Target, a bacterial NifU family protein (possibly one domain of it): MSIEDEKLFDEVKKVIEREIRPIIEADGGRIMLRKVDSGVVYVSLSGACAGCPGAVMTLRGGVERILKMRIKEVKAVKLA
Starting binder, a nanobody (VHH): EVQLVESGGGLVQAGGSLRLSCVASGIDLRTAAIAWYRQPPGNERDWVATIYRGGSSYADSVKGRFTVSRDNAKNTLYLQMNSLEPEDTATYYCWDFYNDIWGQGTLVTVSS

Predicted complex (target, then binder):
Amino acid sequence: MSIEDEKLFDEVKKVIEREIRPIIEADGGRIMLRKVDSGVVYVSLSGACAGCPGAVMTLRGGVERILKMRIKEVKAVKLA
Amino acid sequence: EVQLVESGGGLVQAGGSLRLSCVASGIDLRTAAIAWYRQPPGNERDWVATIYRGGSSYADSVKGRFTVSRDNAKNTLYLQMNSLEPEDTATYYCWDFYNDIWGQGTLVTVSS
């Protein structure tokens, strides 16, 4: 894991914790930052909320929008 | 059509207050997750606050001074800004997390 990937992981983690996780948890879901590899952010989305699994594509889209807007080095977000 | 329209911005002296509005169309605010972001002149957009089902979250820089709320009957969100400081000067935007829709923004200028 490169120094660049370590710094990006920390930046992404901060944005997820402050701006994204509260939304997802309010709907009964969970988000976990798994890794960052060359600008690609890997997350997992899960939860018992009936709306959370059905909205995975929308949640991933919103997650990607926030991360790319806030952190220029983020190229894409993928589900892990 | 999903749309967000901000209003209520203006010029205010430090220590003053403003209430911003974000009127939503085509969105059910009872289940929506809507965030306020702000873009200071010459800078990136910064997160301010988010309202979601059963709660709200705030950036540390505004905690205790700003309050986000909603009026479901009017399908409108509010950002109450108290104890304003010059560093709060920015264009304020509301954003819908699930629909990925931004408003046009409303300018707040805080003079010293």

Proteins of this family are associated with iron-sulfur cluster assembly. Binder residues are counted straight along the chain, not in an antibody numbering scheme. Structures and changes in binding alike are computed here; nothing has been measured.

The site is mostly helical, with Gly28 and Ala48 in loops. Its nonpolar part includes the target's Pro22, Ile23, Leu59, Val63 and Ile66; around it sit basic Arg18, Arg65 and Arg70 and acidic Glu19 and Asp27. In the starting model the binder's Phe97 and Trp95 (CDR3) cover much of the nonpolar part. Binder Asp46, Asp60 and Asp100 form salt bridges with target Arg70, Arg18 and Arg65, and binder Arg53 pairs with target Asp27. The starting design is the first running best, and a mutant replaces it only if predicted to bind better.

The first mutant carries tyrosine 52 to lysine, in CDR2. Tyr52 lies against the target's Pro22, Ile23 and Ala26. The mutation is expected to reduce affinity strongly, so the running best stays. The model cannot place the complex with confidence, and no new contacts can be read. A likely reason is that lysine puts a charge where an aromatic ring met nonpolar neighbors.

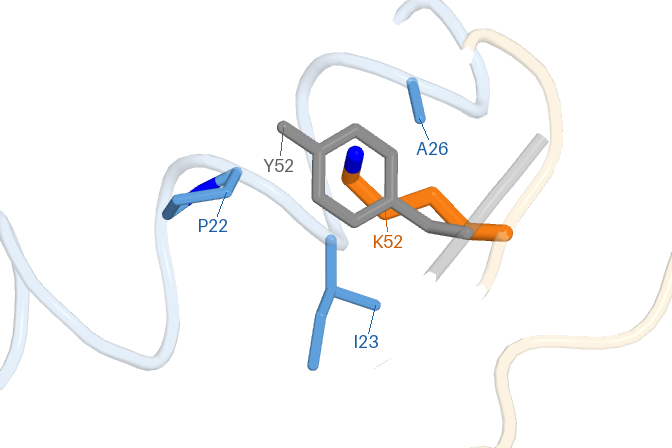
Tyrosine 52 to lysine, old side chain gray and new one orange, with the target's Pro22, Ile23 and Ala26 in blue. Dashes in these pictures mark polar contacts in a single prediction; only those that persist from model to model count as bonds in the text.

Next, alanine 33 to tyrosine, in CDR1. Ala33 is a small residue resting on the target's Ile23. Affinity is expected to fall steeply, and the mutation is dropped. The binding mode becomes uncertain, so Tyr33 has no dependable contacts. The ring is probably too bulky for a spot that held a methyl group.

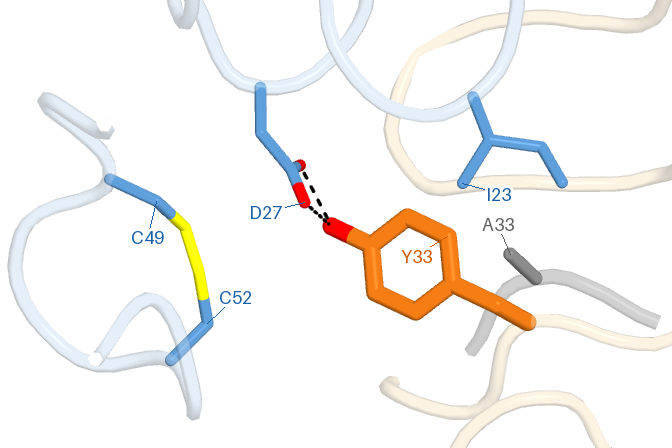
Alanine 33 to tyrosine, with the target's Ile23, Asp27, Cys49 and Cys52.

Aspartate 28 to threonine is also in CDR1. Asp28 has no lasting contact with the target. This mutant is expected to leave affinity about unchanged, and the running best is kept. Thr28 touches nothing steadily either. Elsewhere, binder Phe97 gains Ile20, Ile24 and a backbone-to-backbone hydrogen bond with Gly62, while Phe97 and Tyr98 both lose Leu59. The side chain probably matters little because it lies away from the target.

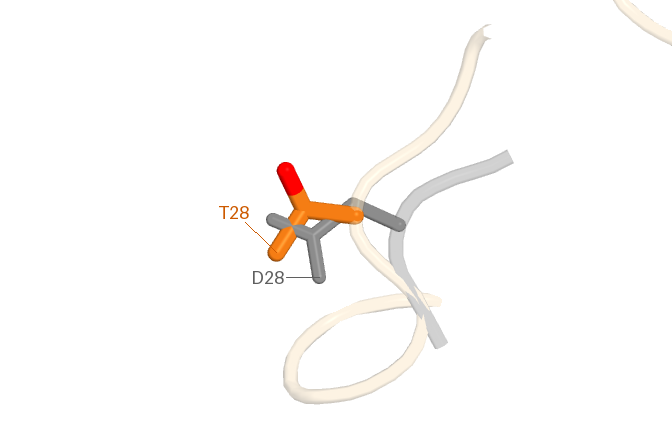
Aspartate 28 to threonine, with no target residue close enough to be drawn.

Threonine 50 to isoleucine moves to CDR2, where Thr50 sits against the target's Ile23. The mutant is expected to reduce affinity by a wide margin; threonine stays. No reliable placement emerges. A greasier side chain should suit Ile23, so the old contact does not explain the loss.

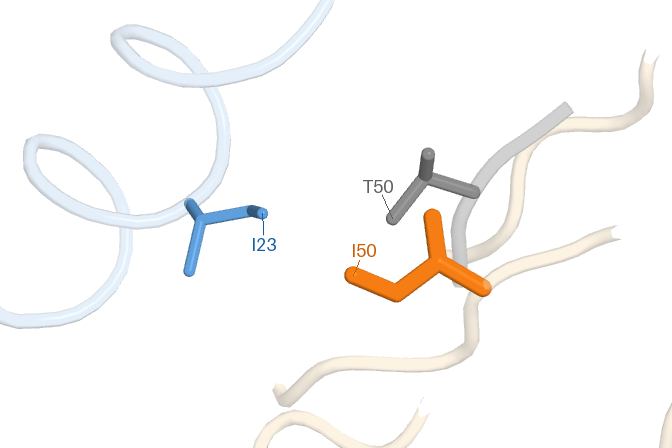
Threonine 50 to isoleucine, beside the target's Ile23.

Alanine 33 to phenylalanine returns to the CDR1 residue that rests on target Ile23. A large loss of affinity is expected, and Ala33 remains. Again the complex cannot be modelled with confidence. Phenylalanine lacks tyrosine's hydroxyl yet fares as badly, which points to the size of the ring as the likely problem.

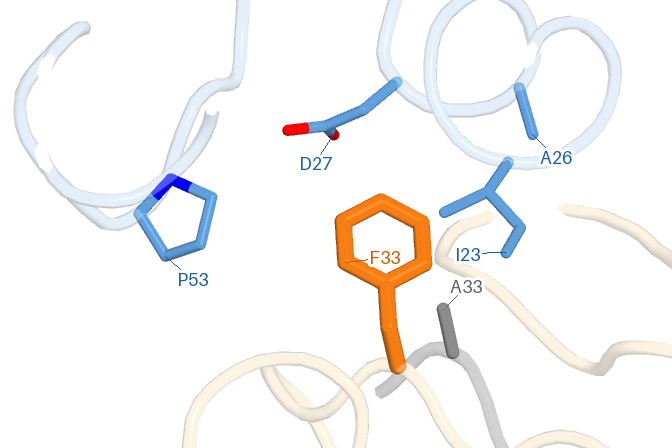
Alanine 33 to phenylalanine, with the target's Ile23, Ala26, Asp27 and Pro53.

Threonine 50 to leucine tests the same CDR2 position, still facing Ile23 of the target. This too is expected to reduce affinity severely, and the running best is unchanged. The model settles on no trustworthy arrangement. Leucine, like isoleucine, is larger and more hydrophobic than threonine; which property hurts is not clear.

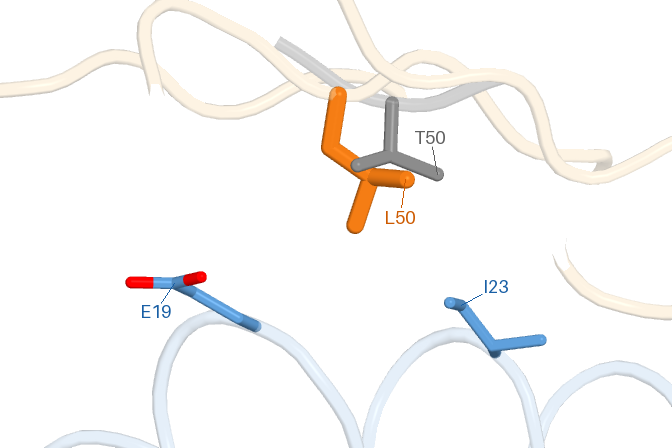
Threonine 50 to leucine, with the target's Glu19 and Ile23.

Tyrosine 98 to phenylalanine removes one hydroxyl in CDR3. Tyr98 lies over the target's Ile23, Thr58 and Leu59 and hydrogen-bonds to Asp27. The mutation is expected to enhance affinity, and Phe98 joins the running best. Phe98 keeps Ile23 and Leu59 and rests against Asp27, but the hydrogen bond goes, as does binder Arg53's salt bridge with Asp27. Perhaps the ring is worth more here than the hydroxyl, which costs something to bury.

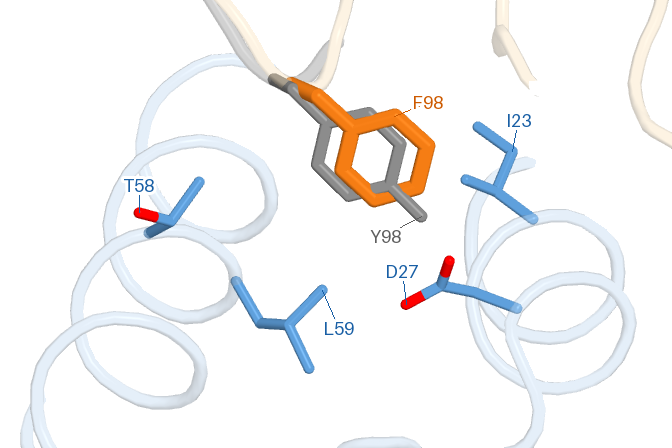
Tyrosine 98 to phenylalanine, with the target's Ile23, Asp27, Thr58 and Leu59.

Glycine 55 to arginine, in CDR2, starts from a residue with no steady contact. The mutant is expected to reduce affinity greatly and is not kept. Arg55 reaches the target's Ala26. Binder Tyr52 gains Asp27 but loses Pro22, Arg53 regains its salt bridge with Asp27, and Phe98 leaves Asp27. The added contacts do not explain the drop; a long charged side chain in place of glycine may simply fit poorly.

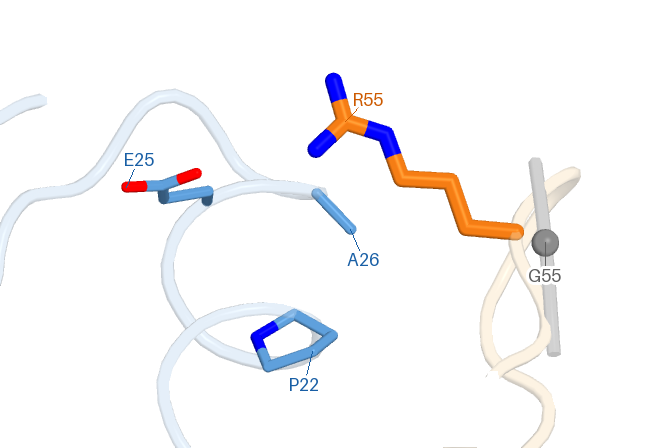
Glycine 55 to arginine, with the target's Pro22, Glu25 and Ala26.

Threonine 50 to valine is a closer swap in size, again at the residue against target Ile23. Affinity is expected to drop sharply, so Thr50 stays. Val50 keeps only a marginal touch on Ile23, while the binder's Arg53 gains a side-chain hydrogen bond to the backbone of Ala26. The weaker contact fits the result, though valine is hardly bigger than threonine, so bulk is an unlikely cause here.

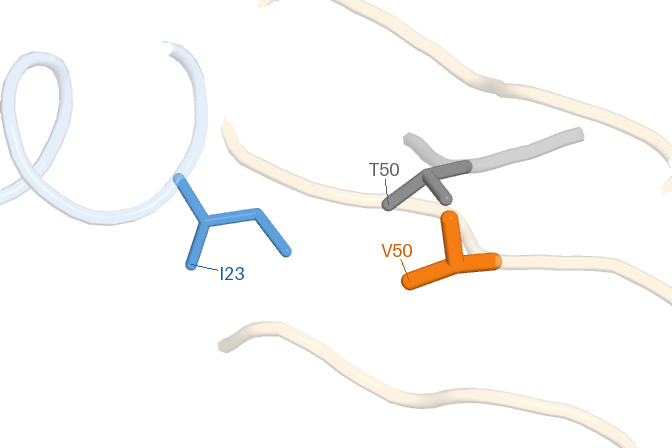
Threonine 50 to valine, beside the target's Ile23.

A triple mutant follows: arginine 30 to serine, tyrosine 52 to lysine and aspartate 100 to asparagine. Arg30 has no steady contact, Tyr52 covers the target's Pro22, Ile23 and Ala26, and Asp100 pairs with Arg65. Together they are expected to reduce affinity strongly, and none is carried forward. The pose shifts. Lys52 gains a salt bridge with Asp27 and a hydrogen bond to the backbone of Ile23; Asn100 hydrogen-bonds to Arg70 and meets Ile66 and Met69; Ser30 touches nothing steadily. Binder Glu44 pairs with Arg18, but Tyr37 loses Met69 and Trp95 loses Arg65. Asparagine has no charge to pair with Arg65, one plausible cost among three inseparable changes.

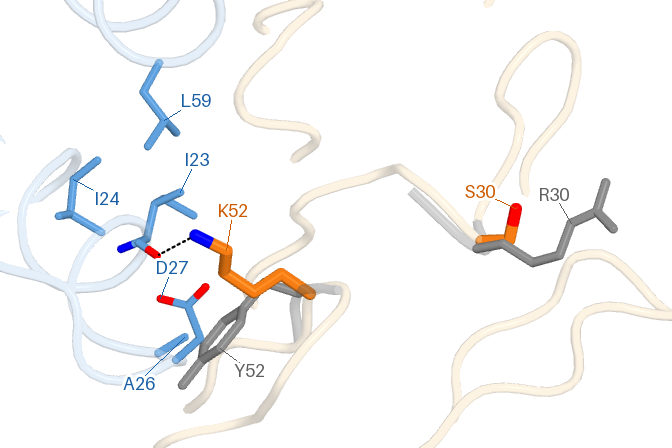
Tyrosine 52 to lysine and arginine 30 to serine, the old binder laid onto the new pose, with the target's Ile23, Ile24, Ala26, Asp27 and Leu59.

Glycine 54 to valine is a single CDR2 mutation at a residue without steady contact. The expected effect is a large loss of affinity, and Gly54 is retained. Val54 makes no steady contact itself. Binder Tyr37 gains a hydrogen bond to target Glu19, and Arg53 a salt bridge with Asp27. These gains give no explanation for the loss.

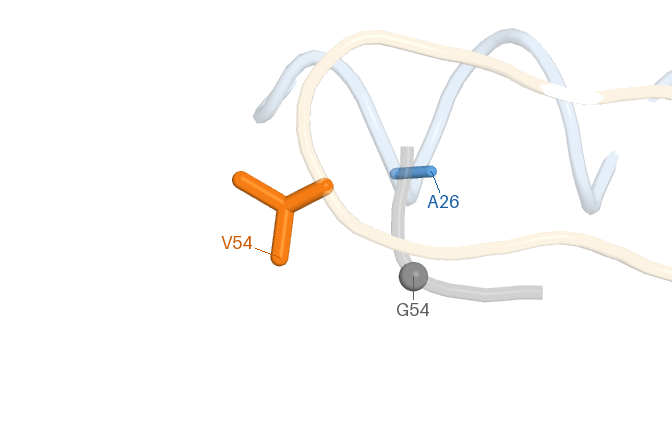
Glycine 54 to valine, near the target's Ala26.

The next mutant combines threonine 50 to asparagine, arginine 53 to asparagine and phenylalanine 97 to serine. Thr50 rests on target Ile23, Arg53 just grazes Ala26, and Phe97 spans Ile23, Leu59, Gly62 and Ile66. The set is expected to reduce affinity drastically and is rejected. No credible pose remains. Trading a large aromatic for small, polar serine at a nonpolar surface is a likely contributor, but the mutations are not separated.

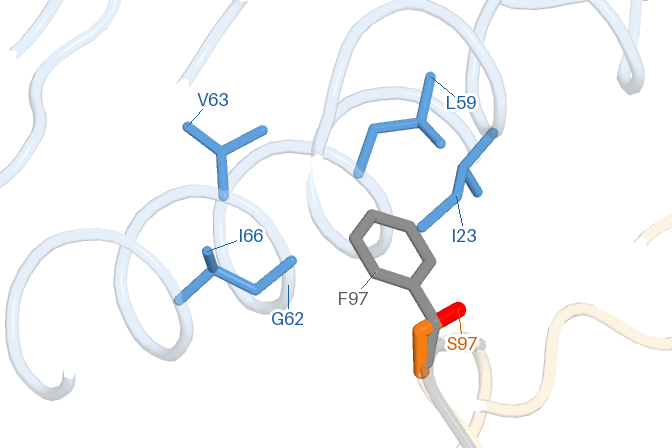
Phenylalanine 97 to serine, the variant laid onto the earlier design's pose, with the target's Ile23, Leu59, Gly62, Val63 and Ile66.

Another triple: threonine 50 to proline, serine 57 to glycine and tryptophan 95 to phenylalanine. Thr50 meets the target's Ile23, Ser57 has faint contact with Arg18 and Pro22, and Trp95 covers Arg65 and Ile66. Affinity is expected to fall heavily; all three are discarded. The model is too unsure to show new contacts. Proline's rigidity and the smaller ring at 95 could each contribute, and nothing here tells them apart.

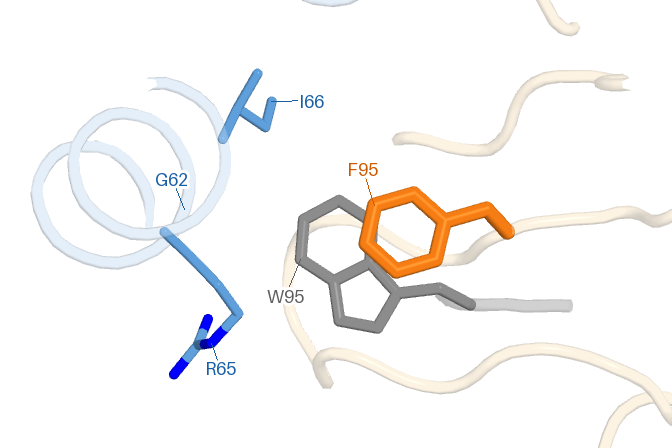
Tryptophan 95 to phenylalanine, with the target's Gly62, Arg65 and Ile66.

Threonine 50 to valine, tyrosine 52 to alanine and glycine 54 to valine are now made together in CDR2. Thr50 lies on target Ile23, Tyr52 on Pro22, Ile23 and Ala26, and Gly54 has no steady contact. The combination is expected to enhance affinity, and all three mutations enter the running best. The pose shifts. Val50 stays on Ile23, Ala52 meets Ala26 and Asp27, and Val54 reaches Ala26, Asp27 and Gly28, with a backbone-to-backbone hydrogen bond to Ala26. Binder Tyr37 hydrogen-bonds to Glu19 and the backbone of Arg45 to Arg70; Ala33 loses Ile23 and Trp102 loses Met69. Losing the bulky tyrosine may let the loop sit closer. Valine 50 and valine 54 each did badly alone, so the gain belongs to the set.

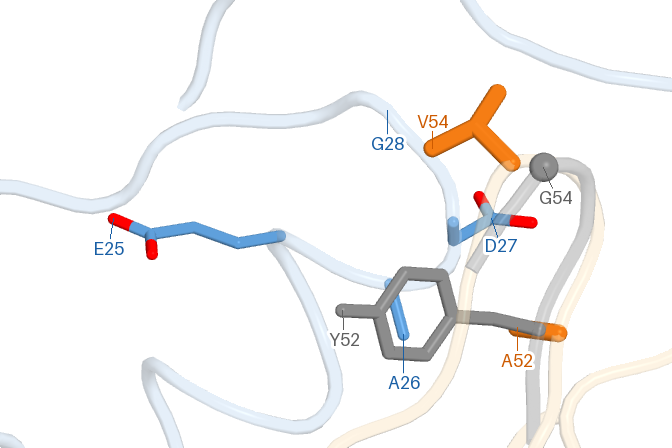
Tyrosine 52 to alanine and glycine 54 to valine, the old binder laid onto the new pose, with the target's Glu25, Ala26, Asp27 and Gly28.

Phenylalanine 98 to valine revisits CDR3, where Phe98 now rests against target Asp27. Little change in affinity is expected, and phenylalanine is kept. Val98 moves to Thr58, binder Ser57 gains Pro22, and Trp95 loses Gly62. Valine is smaller but still nonpolar, which may be why it is tolerated.

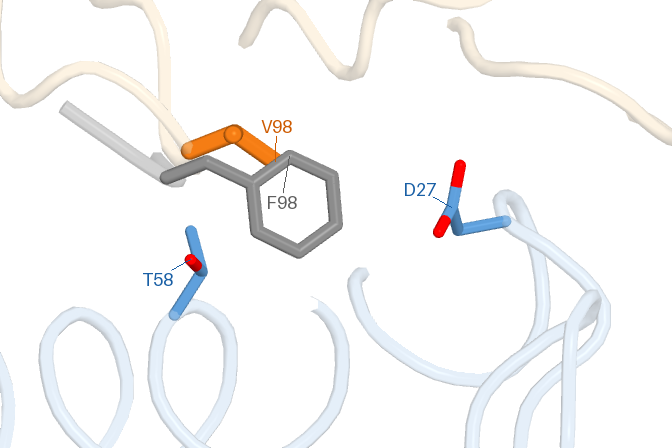
Phenylalanine 98 to valine, with the target's Asp27 and Thr58.

Arginine 53 to phenylalanine, glycine 55 to valine and aspartate 100 to phenylalanine come as a set. Arg53 and Gly55 each share a backbone-to-backbone hydrogen bond with target Ala26, Arg53 also lies against Asp27, and Asp100 pairs with Arg65 and touches Gly61. The mutant is expected to reduce affinity very markedly, leaving the running best as it was. Its pose cannot be trusted. Phenylalanine 100 cannot replace the charge facing Arg65, a probable part of the loss, though the other two mutations may share it.

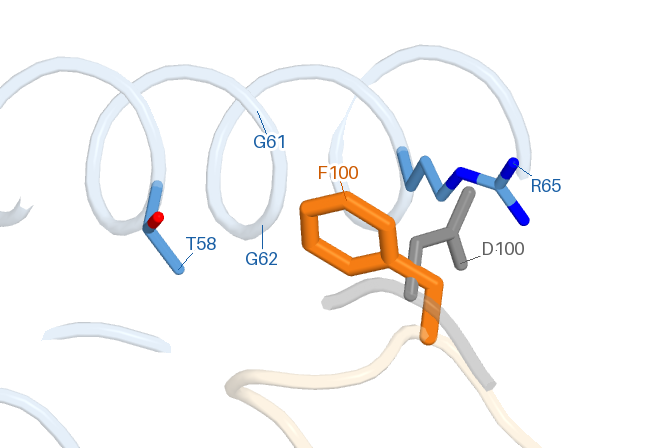
Aspartate 100 to phenylalanine, with the target's Thr58, Gly61, Gly62 and Arg65.

Valine 50 to histidine, phenylalanine 97 to histidine and aspartate 100 to glutamate form the next mutant. Val50 meets target Ile23; Phe97 covers Ile23, Ile24, Thr58, Gly62, Val63 and Ile66, with a backbone-to-backbone hydrogen bond to Gly62; Asp100 pairs with Arg65. A big reduction in affinity is expected, and none is adopted. The contacts are left undefined. Glutamate keeps the negative charge, so suspicion falls more on the polar histidines beside nonpolar residues, without proof.

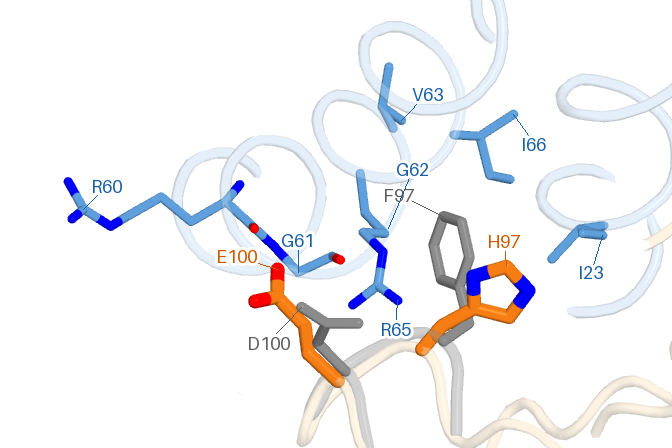
Phenylalanine 97 to histidine and aspartate 100 to glutamate, the variant laid onto the earlier design's pose, with the target's Ile23, Arg60, Gly61, Gly62, Val63, Arg65 and Ile66.

Phenylalanine 97 to tyrosine adds a hydroxyl to the central CDR3 ring, which covers the same target residues as before. The mutation is expected to enhance affinity, so Tyr97 enters the running best. It holds Ile23, Gly62 and Ile66, gains Leu59, and its side chain hydrogen-bonds to the backbone of Leu59 and Val63. Binder Ser57 gains Pro22 and Trp95 loses Gly62. Tyrosine probably helps by keeping the aromatic surface while adding polar contacts.

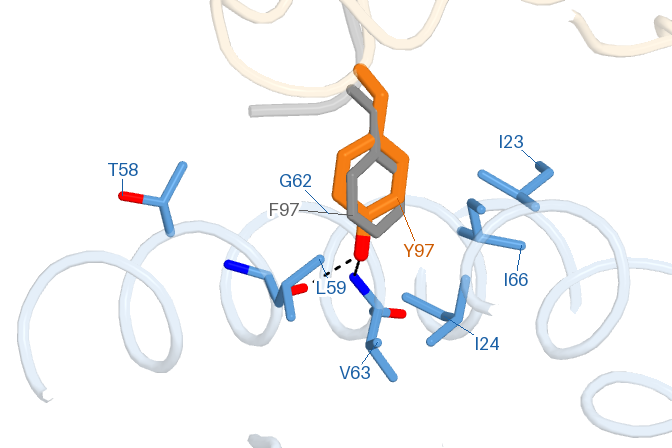
Phenylalanine 97 to tyrosine, with the target's Ile23, Ile24, Thr58, Leu59, Gly62, Val63 and Ile66.

Alanine 52 to threonine, serine 56 to asparagine and phenylalanine 98 to threonine are made together. Ala52 meets target Ala26 and Asp27, Ser56 only brushes Ala26, and Phe98 covers Asp27, Thr58 and Leu59. The mutant is expected to reduce affinity strongly, and the running best stands. Thr52 adds a side-chain hydrogen bond to the backbone of Ala26, Asn56 still only brushes that residue, and Thr98 keeps Thr58 while its backbone bonds to Arg65. Binder Arg53 and Val54 lose their backbone hydrogen bonds with Ala26. The lost ring at 98 and the looser CDR2 contacts both fit the drop, but cannot be separated.

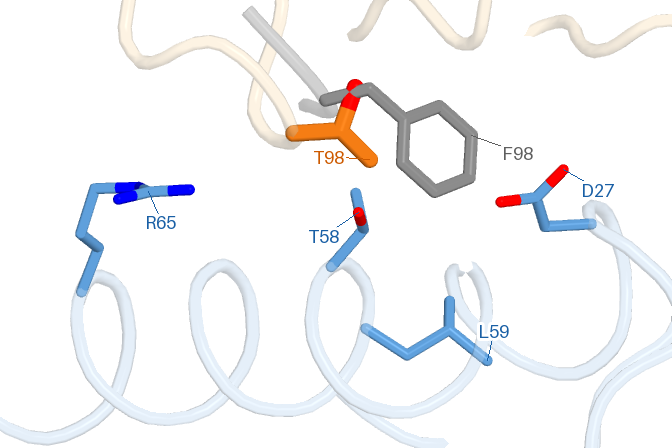
Phenylalanine 98 to threonine, with the target's Asp27, Thr58, Leu59 and Arg65.

The overall best is therefore the mutant with Val50, Ala52, Val54, Tyr97 and Phe98, predicted to bind far better than the starting design.

Final binder: EVQLVESGGGLVQAGGSLRLSCVASGIDLRTAAIAWYRQPPGNERDWVAVIARVGSSYADSVKGRFTVSRDNAKNTLYLQMNSLEPEDTATYYCWDYFNDIWGQGTLVTVSS

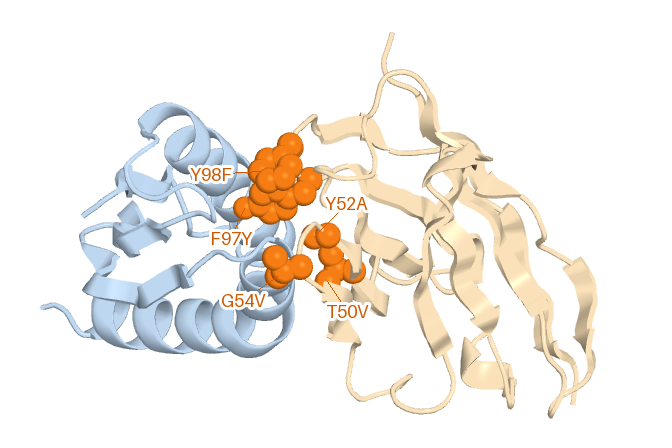
The whole final complex, target pale blue and binder pale orange, with the side chains that differ from the start as orange spheres.

For this target, the predictions favor an aromatic CDR3 center. Position 97 wants a large ring over Ile23, Gly62 and Ile66, and tyrosine is preferred to phenylalanine; the sets containing serine or histidine there all fail. Position 98 wants a nonpolar side chain: phenylalanine is favored over tyrosine, and valine does about as well. Aspartate at 100 faces Arg65 and is best kept, although its replacements were only tried in company.

In CDR2, valine 50, alanine 52 and valine 54 are favored as a set against Ile23 and the Ala26 to Gly28 stretch. Valine at 50 or 54 alone is predicted to hurt, so they should not be borrowed singly. Lysine at 52 is best avoided, as is arginine at 55. Arg53 and Gly55 both hydrogen-bond through their backbones to Ala26 in the final model; changing them is risky, though only arginine 55 was tested alone. Position 33 should stay small, since both aromatic rings are predicted to fail there. Position 28 appears free to vary, at least between aspartate and threonine.